# Minibinder replacements against a thioredoxin-like fold domain-containing protein

The target is a thioredoxin-like fold domain-containing protein.

Target sequence: MATFEKYLNSEGDTENKERQLKIINKIILSDESVQKIKNINKEIKILAVAEIYCPDCRAVVSFLEKFAELNDKIKIEYSTREEAHELLLKATGTARIPTLFADNGNKSEVFLTEFPKVVQKHMSENPEQFDEIKYNFRTGKFNKEIEEELVSYLVSL

Starting minibinder: NPEEELIEELTRDFAKRFSPFATRLFRKALKENGPSGARERERERERERDRRDRDRDDDDDDQ

Structure prediction before any mutation:
């Protein structure tokens, strides 16, 4: 299992590393979200099946790392698609990434496959705009909605 | 039951490469969805879908 540092450096490609770090630095969580994350009192373990070459992964991983920075009870492990392919197939029926699993001691589940639910909703409502919605997801247009989705999920654990 | 034995064997093999947390996730997935399956056929469909998407890299524009 890998750390964020191993994920960040896994391809030896400094360009994708820079893209990842730019997105992380660009995200500014609301004061409400910061307090909600800091107030989580139970350990939450997240497995992120993600790879640095994947722009969808970069967008989502950025939020996870912001949350872990705020609260050390949120612990993130990384795996490549190839390493975790049997897990992905059994748990989701596909090997799409990013795929995020969470466990809080009482339950464990997949909570994100490929796109955040709010992004999937935009895609289903406007299927002719699929490529534009994907670009907007990757470049941060939906970040406030994604933040709300992910924070609400983690608080619900 | 041979199914339970297969789950434990696959889990033990998985645990050689993964943390206890990831191993717990895998065991749960095997119990919920069966230890056997169409893993080879899904790898084939996965490769086809990934070719479609892998070369788009447009997420780091500032402003």

All structures and binding outcomes here are computed predictions, not measurements.

## Step 1: E42L

Next to the starting design, which is the current lead, the E42L variant is predicted to bind the target about equally well. Binder E42 sits in a loop and only grazes target L89, and leucine makes similarly faint contact with target H85. A hydrophobic side chain probably gains little where it has so little surface to bury. The replacement is not kept.

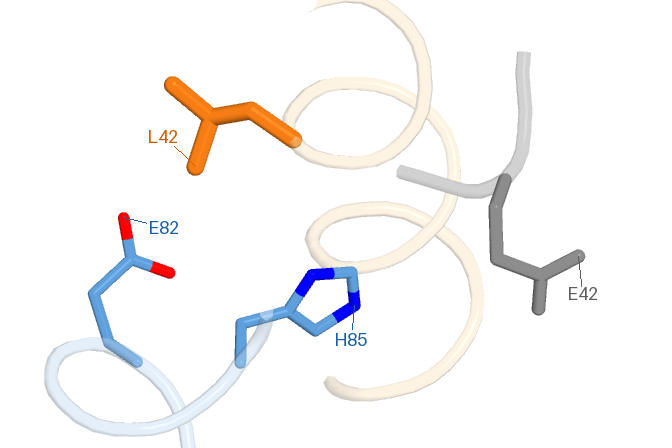
E42L with the old binder laid onto the new pose, showing the old side chain in gray, the new one in orange and target E82 and H85 in blue. In every panel, a dashed line is a polar contact in that particular model; the text follows the consensus of the predictions, so the two can differ.

## Step 2: F26L and R39Q

Computed against the current lead, F26L with R39Q is negative for binding. In the binder's second helix, F26 rests against target E86 and L87. Leucine keeps both neighbours and adds target K90, while binder loop position 39 has no lasting contact in either form. The pose shifts, binder L25 reaches target L87, and binder D61 loses its hydrogen bond to target Y135. F26L is the likelier cause because it lies in the interface, though this step does not isolate it. Both are dropped.

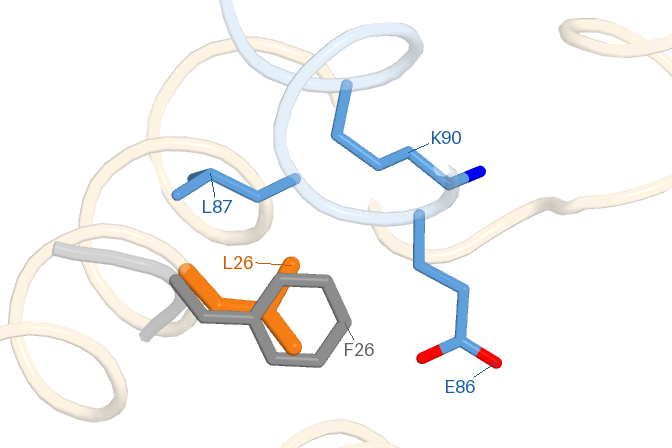
F26L beside target E86, L87 and K90.

## Step 3: F21V and D53Y

Carrying F21V and D53Y, the modelled complex appears less stable than that of the current lead. Binder F21, in the second helix, lies across target strand residues K45, I46, L47 and D103, of which valine reaches only K45. Binder position 53, in the third helix, stays clear of the target. Valine is probably too short for this patch, and new contacts elsewhere, including binder L25 with target S108, do not compensate. Neither replacement is retained.

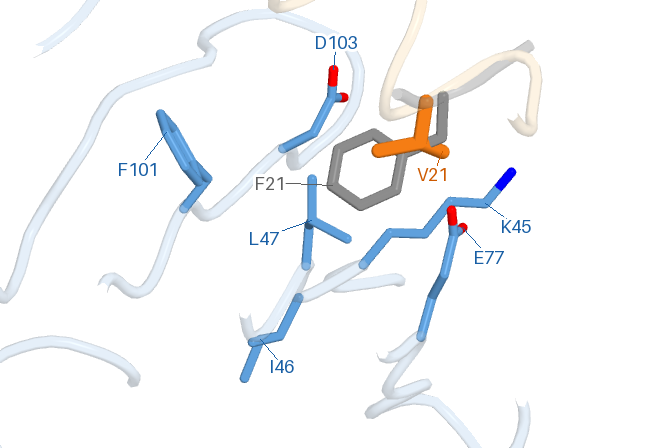
F21V with target K45, I46, L47, E77, F101 and D103.

## Step 4: R43E and D58R

With R43E and D58R, the predicted interaction is essentially unaffected. Both reverse a charge in a binder loop. Position 43 has no steady partner before or after, and position 58 gives up its contact with target Y135. Binder D61 also lets go of that tyrosine, while binder Q63 picks up target I23, T139 and N143. The binder's tail seems able to trade one set of contacts for another. The current lead stays.

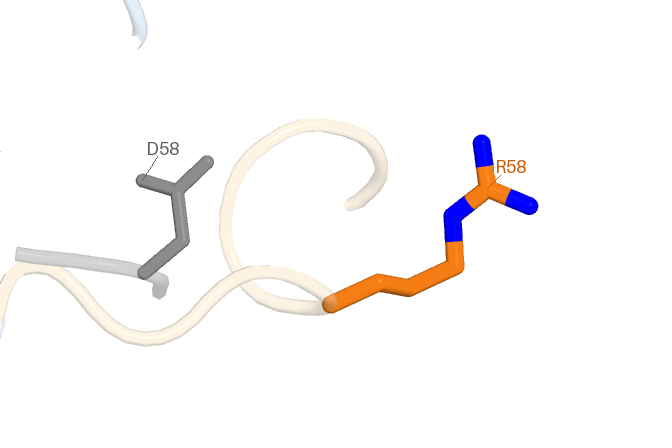
D58R with the old binder laid onto the new pose and no target residue near enough to draw.

## Step 5: F26P and D62A

Next to the current lead, the variant with F26P and D62A is predicted to bind far worse. It cannot be placed reliably on the target, so its contacts are unknown. Beforehand, binder F26 covers target E86 and L87, whereas D62 in the binder's tail merely brushes target K26. Proline removes the aromatic ring and lacks the backbone NH that a helix uses for hydrogen bonding, which makes F26P the more plausible cause. The pair is discarded.

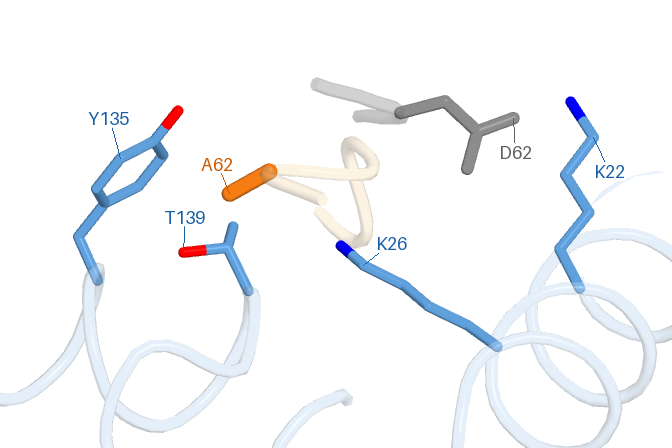
D62A with the variant laid onto the earlier design's pose, near target K22, K26, Y135 and T139.

## Step 6: S19G and E42L

The computed outcome of S19G with E42L is strongly negative relative to the current lead, and no dependable pose emerges. Binder S19, in the loop before the second helix, touches target M1 and hydrogen-bonds to target E77. Glycine has no hydroxyl to offer and makes a backbone more flexible. Since E42L alone is neutral in step 1, suspicion falls on S19G, although a combined effect remains possible. Neither goes forward.

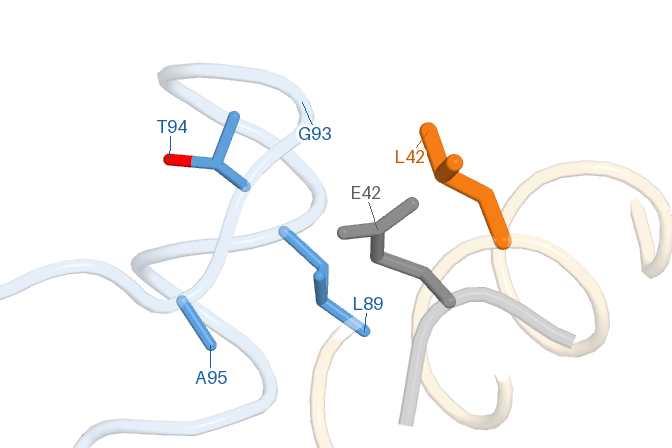
E42L near target L89, G93, T94 and A95.

## Step 7: R49H

Carrying R49H, the predicted complex appears about as stable as that of the current lead. Neither arginine nor histidine at this position in the binder's third helix holds on to the target. The hydrogen bond from binder D61 to target Y135 disappears without evident cost, as in step 4, suggesting that it contributes little. R49H is left out.

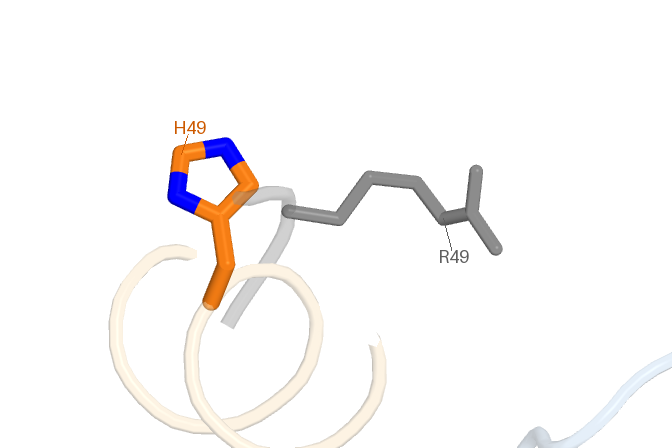
R49H with the old binder laid onto the new pose and no target residue within drawing range.

## Step 8: N33K and E46F

The modelled interaction suffers with N33K and E46F. Binder N33, at the end of the second helix, hydrogen-bonds to the backbone of target K90. Lysine only leans against that residue and brings a like charge near it. In the binder's third helix, position 46 goes from no steady contact to touching target R81 and A95. The lost hydrogen bond may outweigh the added packing, but the two effects are not separated. The current lead is unchanged.

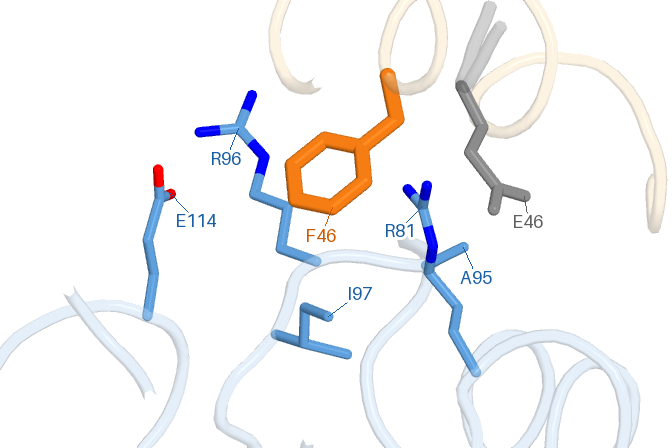
E46F among target R81, A95, R96, I97 and E114.

## Step 9: F21L

Next to the current lead, the F21L variant is predicted to bind better. Leucine in the binder's second helix keeps target K45, L47 and D103 and exchanges I46 for E77. As the pose shifts, binder L25 meets target L87, binder D60 meets target T139, and binder D61 releases target Y135. Leucine may have the reach that valine lacks while settling onto the strands more easily than a rigid ring. F21L is carried forward, and this variant becomes the current lead.

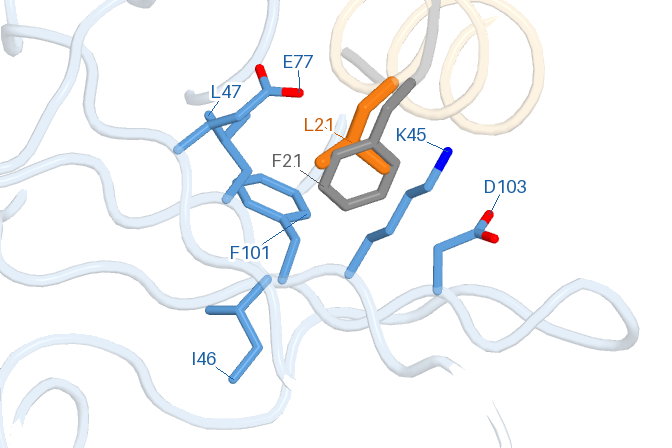
F21L with target K45, I46, L47, E77, F101 and D103.

## Step 10: F26L

Computed against the current lead, F26L alone is negative for binding. Binder F26 contacts target E86 and L87, whereas leucine contacts L87 and K90. The current lead's salt bridge between binder R17 and target E86 is lost, although binder F18 gains target M1. The same exchange that helps at position 21 hurts here, perhaps because a broad ring covers this target helix better than a branched chain does. F26 stays.

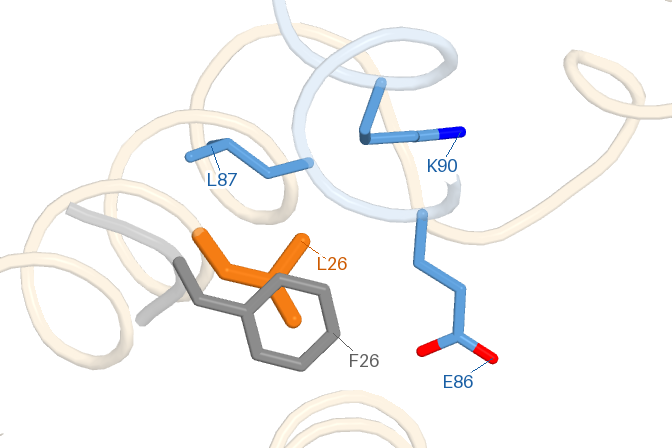
F26L against target E86, L87 and K90.

## Step 11: E42A

Carrying E42A, the modelled complex appears about as stable as that of the current lead. Binder E42 now rests on target L89, and alanine loses that contact. Meanwhile binder Q63 gains target I23 and G140 and a hydrogen bond to target N143. With both leucine and alanine neutral, this loop side chain seems to matter little. E42A is not adopted.

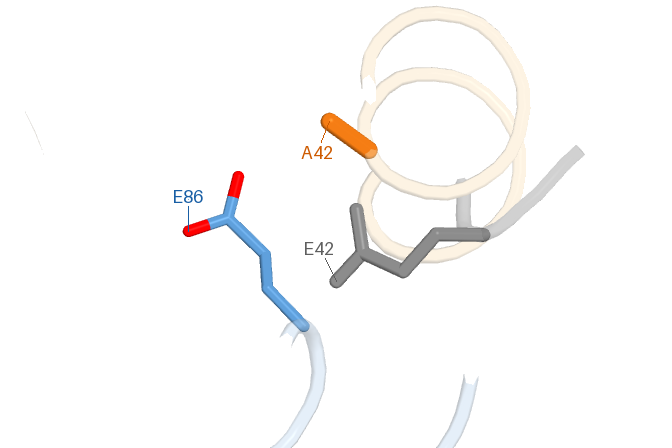
E42A near target E86, with the old binder laid onto the new pose.

## Step 12: A38Y

The predicted interaction is largely unaffected by A38Y. Binder A38, in a loop, skims target L89 and K90, yet the much larger tyrosine finds no steady partner. The tail rearranges, forming salt bridges from binder D57 to target R138 and from binder D62 to target K26, with no net benefit. Extra bulk probably helps only if it lands on the target. The current lead stands.

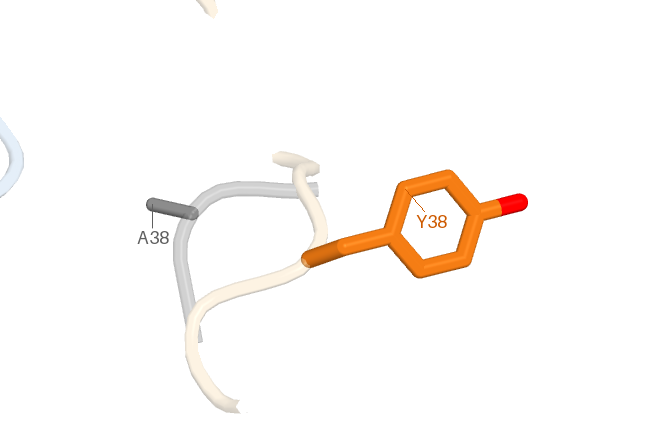
A38Y with the old binder laid onto the new pose and no target residue close enough to show.

## Step 13: F26L and D50E

Next to the current lead, the variant with F26L and D50E is expected to bind worse. Binder L26 touches target E86, L87 and K90, but binder R17 loses its salt bridge to E86, and binder G34 its backbone hydrogen bond to K90. In the third helix, binder D50 forms a salt bridge with target R81, which the longer glutamate hardly touches. F26L already carries a penalty alone, so the share due to D50E is uncertain. Both are set aside.

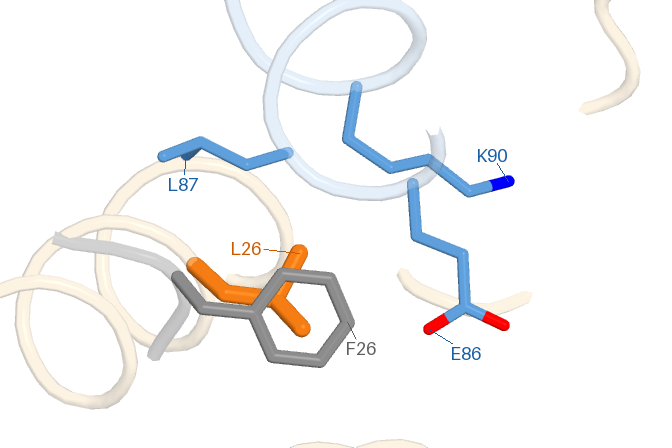
F26L alongside target E86, L87 and K90.

## Step 14: R17H and L21F

The computed outcome of R17H with L21F is negative relative to the current lead. Histidine, shorter than arginine and mostly uncharged, loses the salt bridge from the binder's first helix to target E86. Phenylalanine at binder position 21 trades target E77 back for I46, and the pose shifts. Undoing step 9 could explain the decline by itself, so the value of the salt bridge remains open. R17 and L21 are retained.

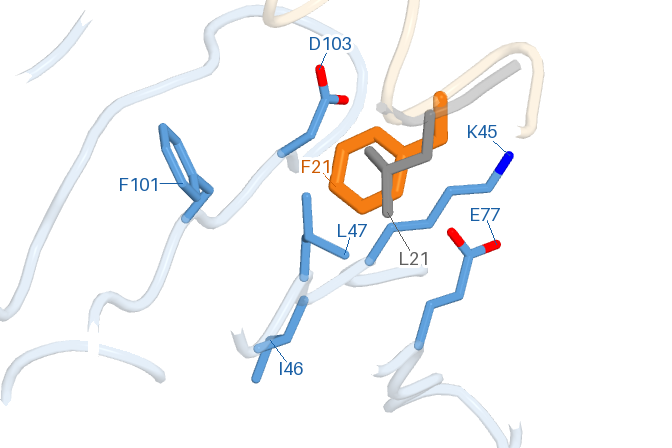
L21F with target K45, I46, L47, E77, F101 and D103.

## Step 15: D57R

Carrying D57R, the predicted complex appears roughly as stable as that of the current lead. Binder D57, in the tail, lightly touches target P55 and R138, and arginine keeps no steady contact. In the shifted pose, binder D59 loses its salt bridge to target R58, while binder E44 gains target L89 and binder Q63 gains target G140 and N143. Tail contacts again look interchangeable. D57R is not kept.

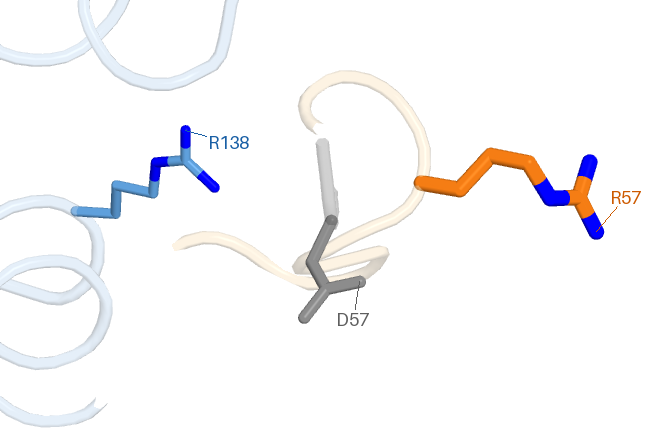
D57R near target R138.

## Step 16: F26L and D58R

The modelled interaction suffers with F26L and D58R. Binder L26 again adds target K90 to E86 and L87, and the backbone hydrogen bond from binder G34 to K90 disappears. Binder position 58 loses a faint contact with target P55. D58R belongs to a neutral pair in step 4 and F26L is unfavorable alone, so the missing ring is the likely cause. Neither is carried forward.

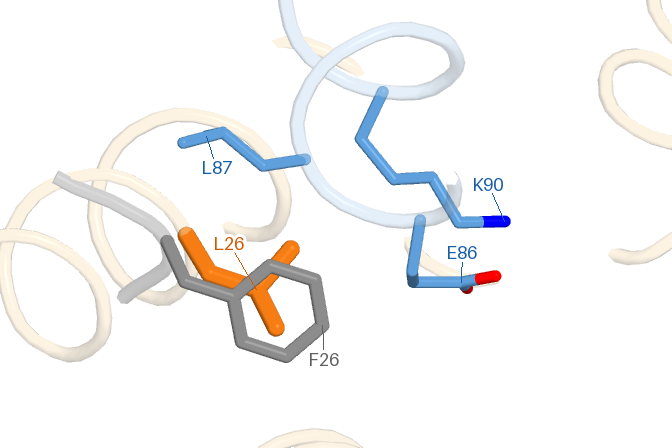
F26L next to target E86, L87 and K90.

## Step 17: L30Q

Next to the current lead, the L30Q variant is predicted to bind far worse. Binder L30, in the second helix, lies against target K90, and the variant has no trustworthy pose from which to read new contacts. Lysine has a long hydrocarbon stem that leucine can cover. Polar glutamine may do this poorly or may unsettle the binder's own packing. L30 stays.

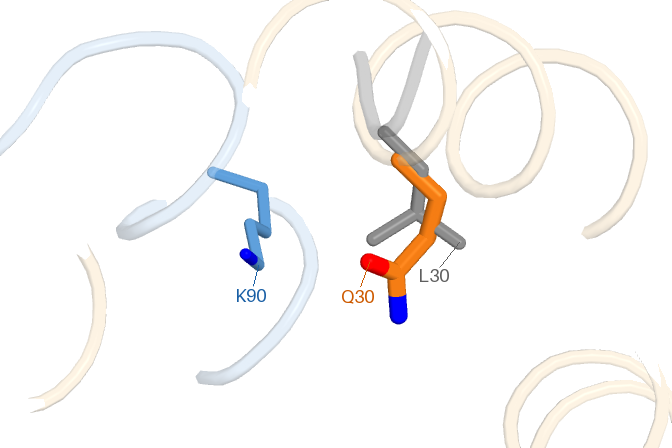
L30Q beside target K90.

## Step 18: F18N and R45Q

Computed against the current lead, F18N with R45Q is strongly positive for binding. Binder F18, in the loop after the first helix, rests against target E83, whereas asparagine hydrogen-bonds to that residue's backbone. In the binder's third helix, R45Q removes a hydrogen bond to the backbone of target G93 and leaves no steady contact.

The pose shifts, adding target A84 and E86 to the contacts of binder F14, while binder D59 and D60 let go of target R58 and T139. A small polar residue at position 18 may anchor the loop and let the first helix approach, but neither replacement is tested alone, so the gain belongs to the pair. Both are kept.

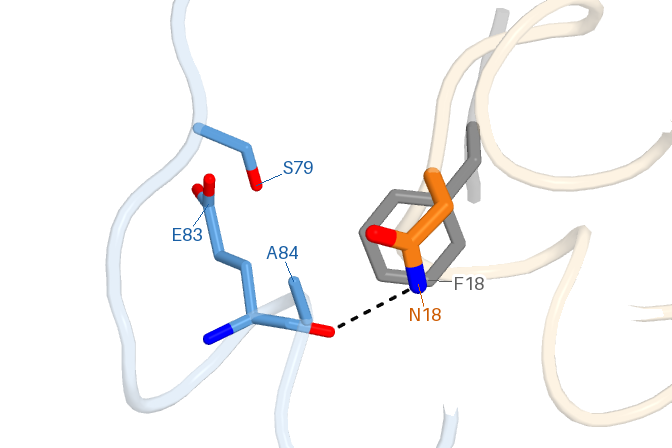
F18N with target S79, E83 and A84.

## The design with F18N, F21L and R45Q

The best design overall carries these three replacements and is predicted to bind far better than the start, with a confidently modelled interface.

Final sequence: NPEEELIEELTRDFAKRNSPLATRLFRKALKENGPSGAREREREQERERDRRDRDRDDDDDDQ

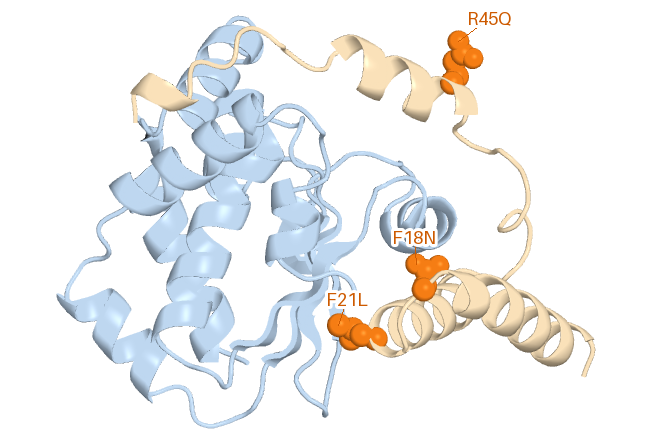
The whole final complex, with the target in pale blue, the binder in pale orange and the side chains that differ from the start as orange spheres.

## What the predictions favor for this target

The predictions favor a binder whose second helix spans two target surfaces. On the strands around target K45, L47 and D103, binder position 21 does best with leucine. Phenylalanine is less favorable, and valine, tested only in a pair, seems too short. Nearby, binder R24 forms a salt bridge with target D103, and binder L25 links target L47 and F101 to L87, though neither binder residue is varied.

On the target helix from E83 to A91, the predictions favor an aromatic ring at binder position 26 and hydrophobic leucine at 30, accompanied by binder F14 and A29. Polar contacts flank this packing: binder N18 with the backbone of target E83, binder S19 with target E77, binder R17 with target E86, and binder N33, G34 and S36 with target K90. F18N is supported only together with R45Q.

The clearest replacements to avoid are L30Q and F26L, followed on paired evidence by F26P, S19G and, less certainly, N33K. Those tried at binder positions 38, 42, 43, 49, 57 and 58 offer no predicted gain, and extra contacts from the acidic tail are a poor guide to predicted binding.